User: What is the target?

Model: It is an Smr domain-containing protein from an Acidobacteriota bacterium.

User: The target sequence is: MKRDPGTTVKACIVCGNDIEDTEWQCPFCKSPQPSQATKGSFASPRKEQIRTVNLKEGLPVVEDALSSMRREISDARACRVKVLKLVHGYGSTGTGGKIKQAVQVELASMHLQGQIRMYVVGDDYAVSVAGQELRARYPELLRSRRQDFENRGITFVEL

The starting design, an 81-residue minibinder, is: QEALTEEEEREFEVELRKFEKLYKRAERNPSPRLRQAFQQVLPVVRNFKTSSPEMQKRQYATIVRLMKQARERIAREARRQ

Folding the sequences together gives this model.
């Protein structure tokens, strides 16, 4: 897909979908977007048990997003992080998200191999037993429930 | 990338049938570990079936491996009974 050179794009900080860089509110998840020059505010403090990772940073191709995910999982484990919230988007139709699909396949493989304890896709996070149990284990997850519930652009990974 | 070859499609269908048979057995004898494993793999397999040919070709080897790994995990659980 070619972009108009006069139009720039960014990833929504909450769901990861591509949006115009001038958008102050994501048209997909309705979340407010920070004003320009928001560097430094997209990283969770490393001392927390829950860390947010934006796999869409820099609008990567699928393989680069997966490489970033593997690196972030390794780093999070070394830092004793308990839960990663991965922001990956889902595409404009909700079914065309190549990064989302690739991430879920990789996480399913990691889970079966015992490399992660579990994961919960954002589509199921609010209502599934797995999502409810994850929030019971880590009550801090409730602080962001408005952004997380029904957010098809994120996936939680328990390490 | 191209679409799946006929051989790849046949292998996928064979592994899918084995996976679905085990899923039906797991529903009748639910263990928490088996239930979780199938709940994590089943949506991924369904999404693969409706993916573009490009994505299917990219993910094929991993999807087949996932179904085999799930089957192996079930066999291991059965031996411990």
């Amino acid at each position: 897909m070619k972009r108009d050179p006069g139009t720039t794009v960014k990833a929504c900080i909450v769901c990861g979908n591509d949006i115009e860089d001038t958008e102050w509110q994501c048209p997909f998840c309705k979340s407010p977007q920070p004003s320009q020059a928001t560097k430094g505010s997209f990283a969770s403090p490393r001392k927390e048990q829950i860390r947010t990772v934006n796999l869409k940073e820099g609008l990567p191709v699928v393989e680069d997003a997966l490489s970033s995910m593997r690196r972030e999982i390794s780093d999070a484990r070394a830092c004793r992080v308990k839960v990663l919230k991965l922001v990956h988007g889902y595409g404009s139709t909700g079914t065309g998200g190549k990064i989302k699909q690739a991430v879920q396949v990789e996480l399913a493989s990691m889970h079966l191999q015992g490399q992660i304890r579990m994961y919960v896709v954002g589509d199921d996070y609010a209502v599934s037993v797995a999502g409810q149990e994850l929030r019971a284990r880590y009550p801090e997850l409730l602080r962001s429930r408005r952004q997380d519930f029904e957010n098809r652009g994120i996936t939680f990974v328990e390490l | 990338q191209e679409a799946l070859t006929e051989e790849e499609e046949r292998e996928f269908e064979v592994e899918l049938r084995k996976f679905e048979k085990l899923y039906k057995r797991a529903e009748r004898n639910p263990s928490p570990r088996l239930r979780q494993a199938f709940q994590q793999v089943l949506p991924v397999v369904r999404n693969f079936k409706t993916s573009s040919p490009e994505m299917q070709k990219r993910q094929y080897a991993t999807i087949v491996r996932l179904m085999k790994q799930a089957r192996e995990r079930i066999a291991r659980e059965a031996r411990r009974q």

Where is the site?

Model: The binder's second and third helices face a helical stretch of the target from Lys98 to Gln113, along with the target's Glu63 and a strand carrying Met118 and Tyr119. All structures and binding effects here are computed, not measured. Each trial compares one binder mutation with the reference, the best design so far.

User: The binder's Ala37, in the second helix, just grazes the target's Leu112. Would lysine in place of Ala37 disrupt binding?

Model: No, it greatly enhances predicted binding, and this design becomes the reference. Lys37 rests against Leu112, and the binder's Gln40 gains contact with the target's His111 and Met118. Lysine's long hydrocarbon stem probably covers leucine surface that alanine cannot reach.

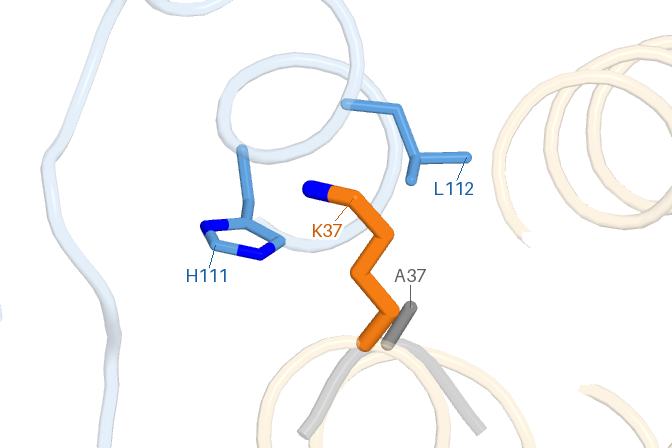
Lysine in place of Ala37 near the target's His111 and Leu112, with the old side chain gray, the new one orange and target residues blue. Throughout, dashed lines are the polar contacts of just the one model drawn; a bond that most other predictions lack is treated as absent in the text.

User: Asn47, in the same helix, lightly brushes the target's Gln101. How does predicted affinity change with leucine in place of Asn47?

Model: It falls sharply. Leu47 makes no lasting contact with the target. So small a contact change hardly explains the drop, though this position may prefer a polar group.

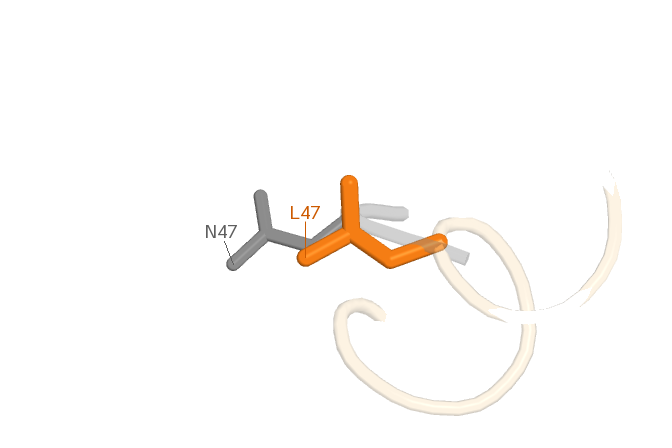
Leucine in place of Asn47, with no target residue close enough to draw.

User: The binder's Gln40 touches the target's His111, Met118 and Tyr119, and hydrogen bonds with Tyr119 through both residues' backbones. Would histidine in place of Gln40 be a gain or a loss?

Model: A predicted loss. His40 keeps its backbone bond and still meets His111 and Tyr119, while the binder's Ala70 picks up Leu112. But it loses Met118 and the bond to Tyr119's backbone, which a ring is probably less able to reach than glutamine's flexible amide.

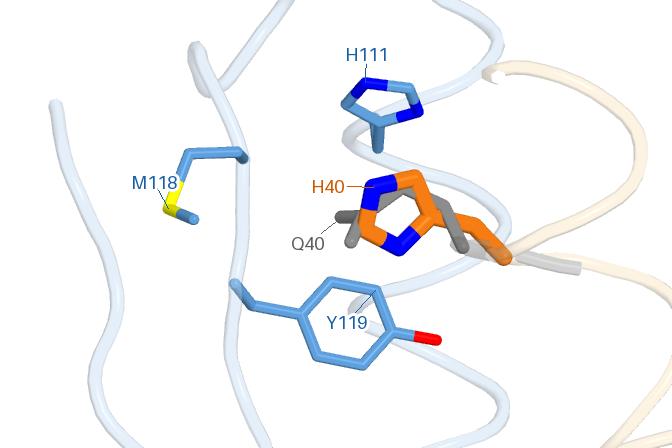
Histidine in place of Gln40, beside the target's His111, Met118 and Tyr119.

User: Gln59, in the binder's third helix, lies against the target's Gln101 and hydrogen bonds to it. Would leucine in place of Gln59 disrupt binding?

Model: No, predicted binding looks undisturbed, so the reference stays. Leu59 touches the target's Gln101 and Ala102, while the binder's Gln40 lets go of Met118. The added nonpolar contact may offset the missing hydrogen bond.

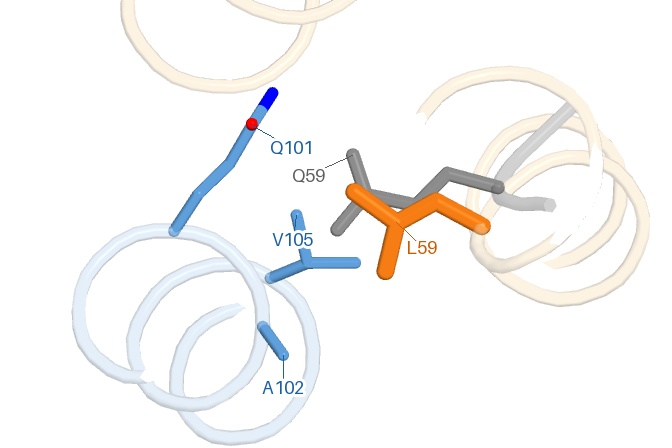
Leucine in place of Gln59, with the target's Gln101, Ala102 and Val105.

User: Next door, Arg58 forms a salt bridge with the target's Glu63. What happens to predicted affinity with leucine in place of Arg58?

Model: It falls. Leu58 touches the target's Val62 but cannot pair with Glu63. In this reference, the new contact apparently does not make up for the charge pair.

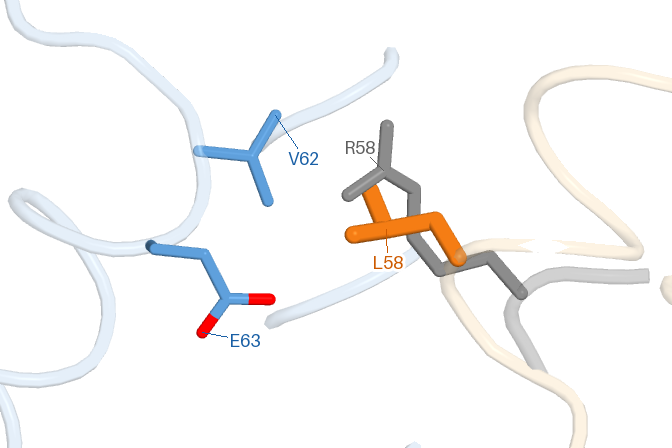
Leucine in place of Arg58, near the target's Val62 and Glu63.

User: Glu27, in the binder's first helix, has no consistent contact with the target. Is arginine in place of Glu27 a gain or a loss?

Model: A loss, by prediction. Arg27 does not engage the target either, so contacts offer no explanation. Reversing the charge might unsettle the binder's own helices.

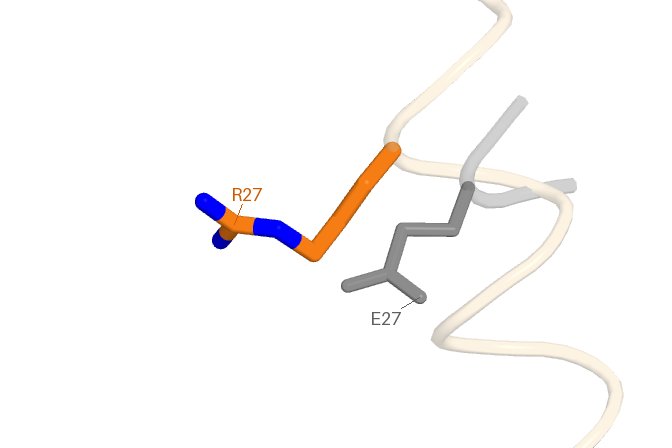
Arginine in place of Glu27, with no target residue near enough to show.

User: Leu66, in the third helix, sits against the target's Ala108, Ser109 and Leu112. Would arginine in place of Leu66 disrupt binding?

Model: Yes, predicted binding is severely disrupted. The binder cannot be placed reliably on the target, so its new contacts are unknown. A long, charged side chain probably fits poorly on this largely nonpolar patch.

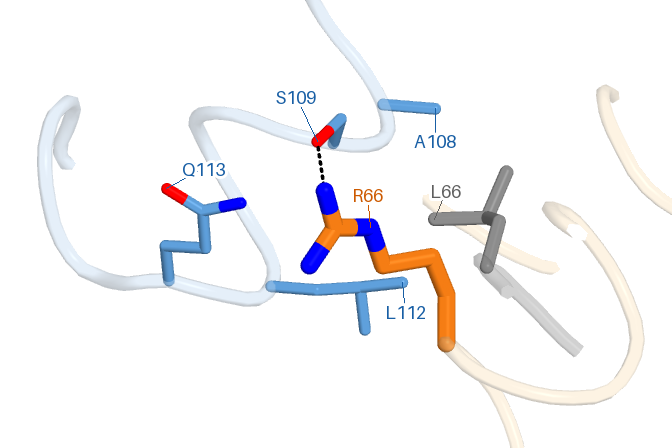
Arginine in place of Leu66, with the target's Ala108, Ser109, Leu112 and Gln113.

User: Further along that helix, Arg73 touches the target's Leu112 and hydrogen bonds to its backbone. Describe the change in predicted affinity with tyrosine in place of Arg73.

Model: It falls steeply. Tyr73 finds no stable hold on the target, and the binder's Gln40 loses Met118. A stiff, uncharged ring may be ill suited to the end of the target's helix.

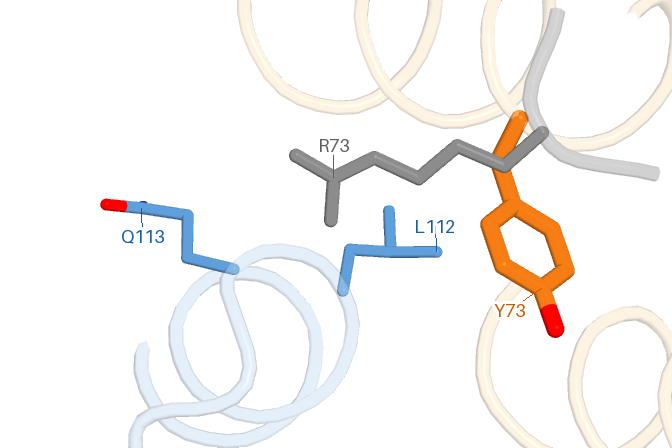
Tyrosine in place of Arg73, near the target's Leu112 and Gln113.

User: Would lysine in place of Arg73, at that same contact with Leu112, be a gain or a loss?

Model: A predicted gain, and this design becomes the reference, with Lys37 and Lys73. Lys73 still leans on the target's Leu112 but lacks the backbone hydrogen bond, so that bond seems dispensable. Its slimmer tip may fit more easily while keeping the positive charge, though the contacts do not settle why it does better.

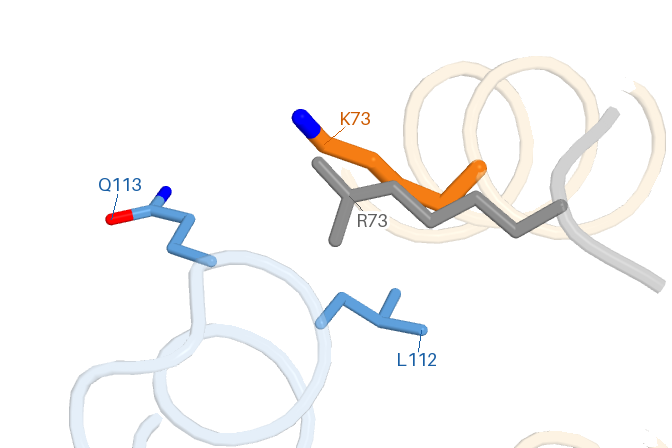
Lysine in place of Arg73, near the target's Leu112 and Gln113.

User: In this reference, the binder's Asn47 only skims the target's Gln104. Would leucine in place of Asn47 disrupt binding here?

Model: Yes, predicted binding again suffers badly. This time Leu47 does touch the target's Gln101. Leucine fares poorly with or without that contact, which suggests a polar residue belongs beside these glutamines.

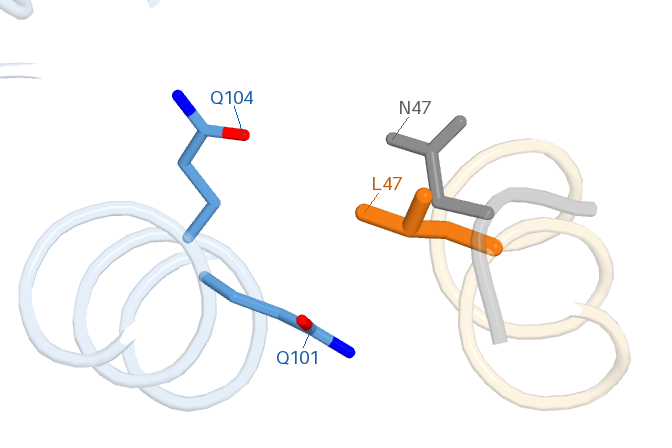
Leucine in place of Asn47, with the target's Gln101 and Gln104.

User: The binder's Gln40 retains its contacts with the target's His111, Met118 and Tyr119. How does predicted affinity respond now to histidine in place of Gln40?

Model: It falls a long way. His40 again loses Met118 and the bond to Tyr119's backbone, and the binder's Val41 also slips off Leu112. Both trials suggest that glutamine's amide helps anchor the binder to the strand.

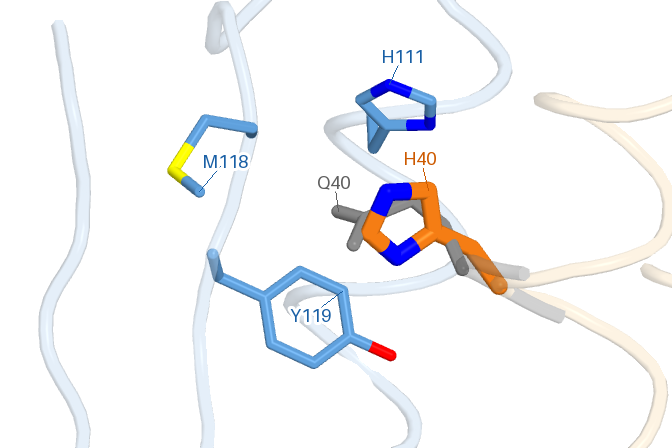
Histidine in place of Gln40, with the target's His111, Met118 and Tyr119.

User: Glu54, early in the third helix, makes a salt bridge with the target's Lys98. Would aspartate in place of Glu54 be a gain or a loss?

Model: Neither one, in the predictions, so Glu54 stays. Asp54 keeps the salt bridge, probably because the flexible lysine can accommodate a shorter partner.

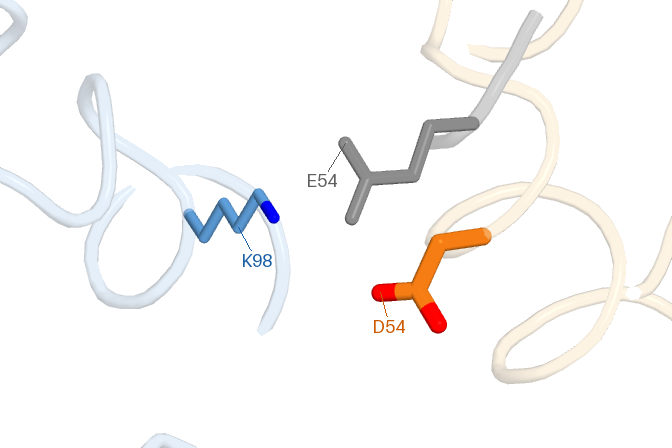
Aspartate in place of Glu54, facing the target's Lys98.

User: The binder's Lys73 leans on the target's Leu112. Would isoleucine in place of Lys73 disrupt binding?

Model: Yes, strongly, according to the prediction. Ile73 still touches Leu112, so that contact alone is not enough. Taken with the tyrosine result, this points to a preference for a long, flexible, positively charged side chain.

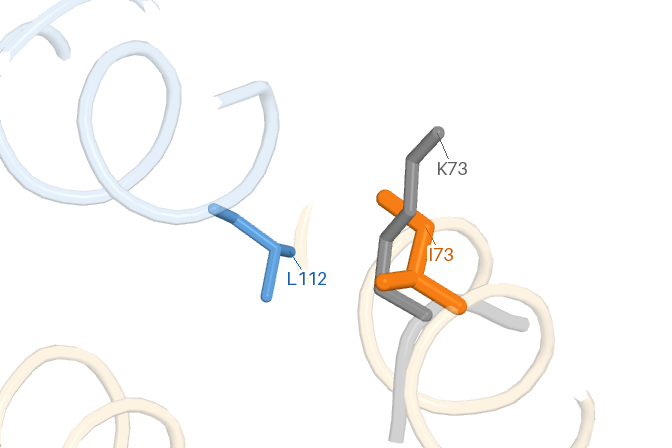
Isoleucine in place of Lys73, beside the target's Leu112.

User: Ser51, in the loop between the second and third helices, now has only slight contact with the target's Gln101. What does methionine in place of Ser51 do to predicted affinity?

Model: It holds steady, and the reference is unchanged. Met51 settles against Gln101 as the binder's Met55 leaves it, and the binder's Val44 gains the target's Ala108. One methionine seems simply to take over from the other.

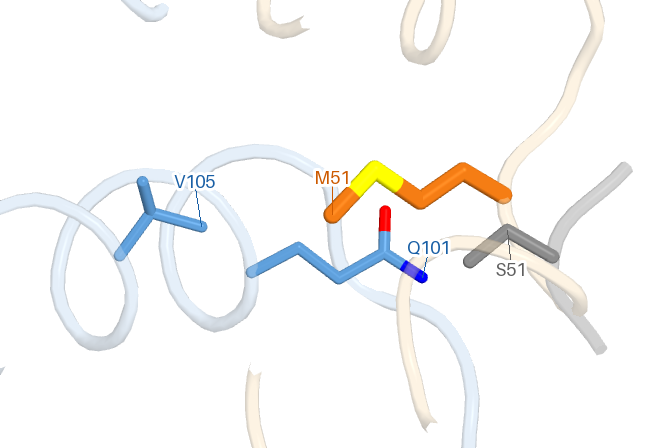
Methionine in place of Ser51, near the target's Gln101 and Val105.

User: The binder's Arg58 still pairs with the target's Glu63. Is leucine in place of Arg58 a gain or a loss against this reference?

Model: Neither one is predicted, so Arg58 remains. Leu58 loses the salt bridge and keeps no regular target contact. Since the same mutation was a loss earlier, the bridge's value seems to depend on the rest of the design.

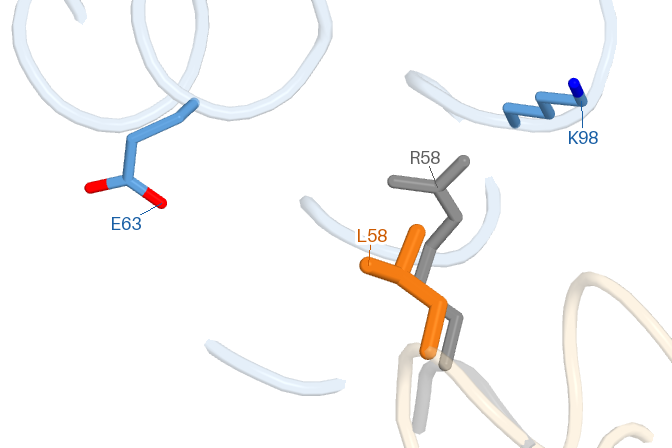
Leucine in place of Arg58, with the target's Glu63 and Lys98.

User: Back to the binder's Leu66, on the target's Ala108, Ser109 and Leu112. Would valine in place of Leu66 disrupt binding?

Model: No, predicted binding is about the same, and Leu66 is kept. Val66 touches only Ser109, but the binder's Val44 now reaches Ala108. A smaller branched side chain may suffice when a neighbor helps cover the patch.

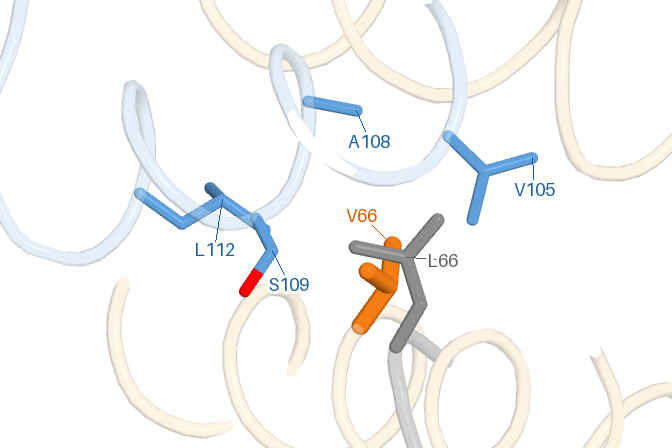
Valine in place of Leu66, with the target's Val105, Ala108, Ser109 and Leu112.

User: On that same patch, describe the change in predicted affinity with alanine in place of Leu66.

Model: It drops sharply. Ala66 touches the target's Ser109 and Leu112, but contacts shift elsewhere. The binder's Phe19 meets Leu112 and its Lys37 meets His111. Its Gln36 leaves His111, while its Gln40 trades close packing with His111 and Met118 for a hydrogen bond to His111. Alanine probably leaves too much empty space to keep the helices seated as before.

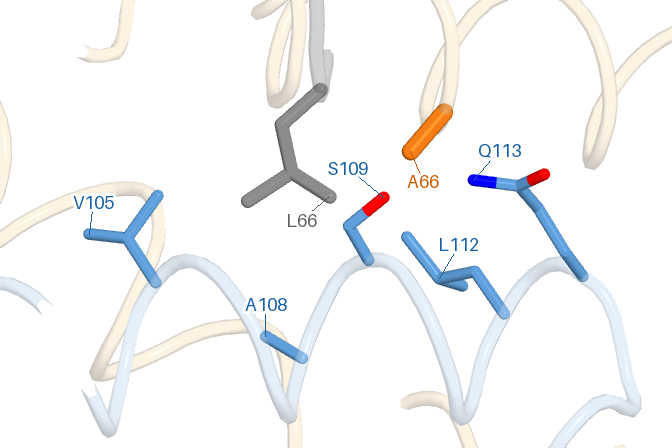
Alanine in place of Leu66, with the target's Val105, Ala108, Ser109, Leu112 and Gln113.

User: Val41, in the second helix, presses against the target's Leu112. Would arginine in place of Val41 be a gain or a loss?

Model: A large predicted loss. No trustworthy arrangement of the complex emerges, so the new contacts cannot be described. Forcing a bulky charge into a nonpolar contact is the likely problem.

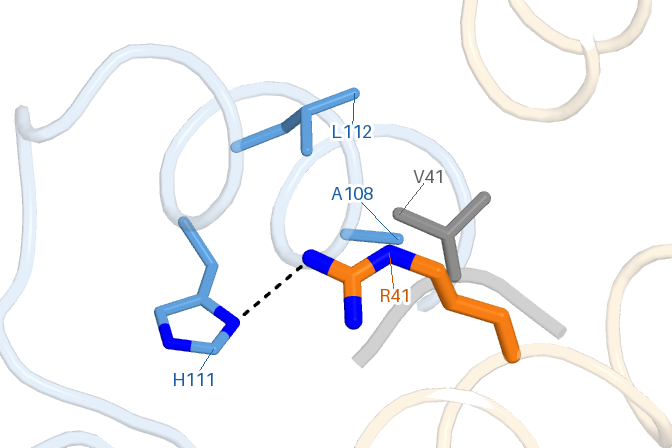
Arginine in place of Val41, with the target's Ala108, His111 and Leu112.

User: One helical turn on, Val44 contacts the target's Gln104 and Val105. Would leucine in place of Val44 disrupt binding?

Model: Yes, predicted binding is much weaker. Leu44 keeps those contacts and adds a backbone hydrogen bond to the target's Gln101. However, the binder's Gln36 and Gln40 both lose His111, and Gln40 loses Met118. The longer side chain may lever the helix away from that end of the site.

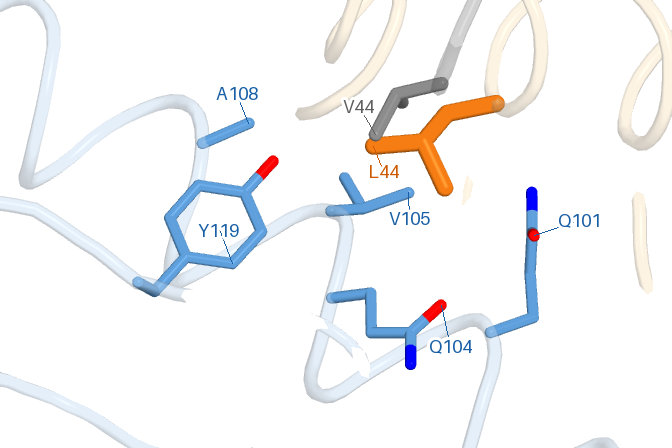
Leucine in place of Val44, with the target's Gln101, Gln104, Val105, Ala108 and Tyr119.

User: Which design is best overall?

Model: The one with lysine in place of both Ala37 and Arg73. It is predicted to bind far better than the start, and its interface is modelled with confidence.

Its sequence is: QEALTEEEEREFEVELRKFEKLYKRAERNPSPRLRQKFQQVLPVVRNFKTSSPEMQKRQYATIVRLMKQAREKIAREARRQ

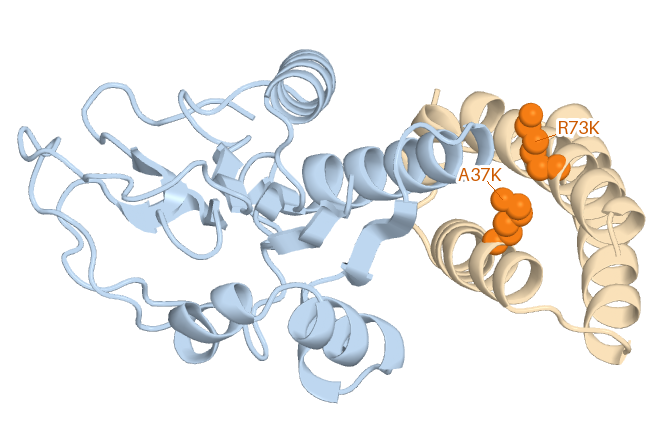
The whole final complex, with the target pale blue, the binder pale orange and the side chains that differ from the start as orange spheres.

User: What does this target want from a binder?

Model: The predictions favor a snug nonpolar center around the target's Val105, Ala108 and Leu112. On the binder, that means valine at 41 and 44 and leucine or valine at 66, supported by Thr62 and Ile63, which are untested. They favor lysines at 37 and 73 flanking the target's Leu112, and glutamine at 40 bonding to the backbone of the target's Tyr119.

The other end is more tolerant. Either acidic residue at binder position 54 pairs with the target's Lys98, position 51 accepts methionine and 59 accepts leucine. Arg58's bridge to the target's Glu63 matters in only one of the two designs tested.

The predictions argue against arginine at binder positions 41 or 66, alanine at 66, leucine at 44, histidine at 40, and tyrosine or isoleucine at 73. They also favor keeping Asn47 over leucine and Glu27 over arginine, even though these residues have little or no contact with the target.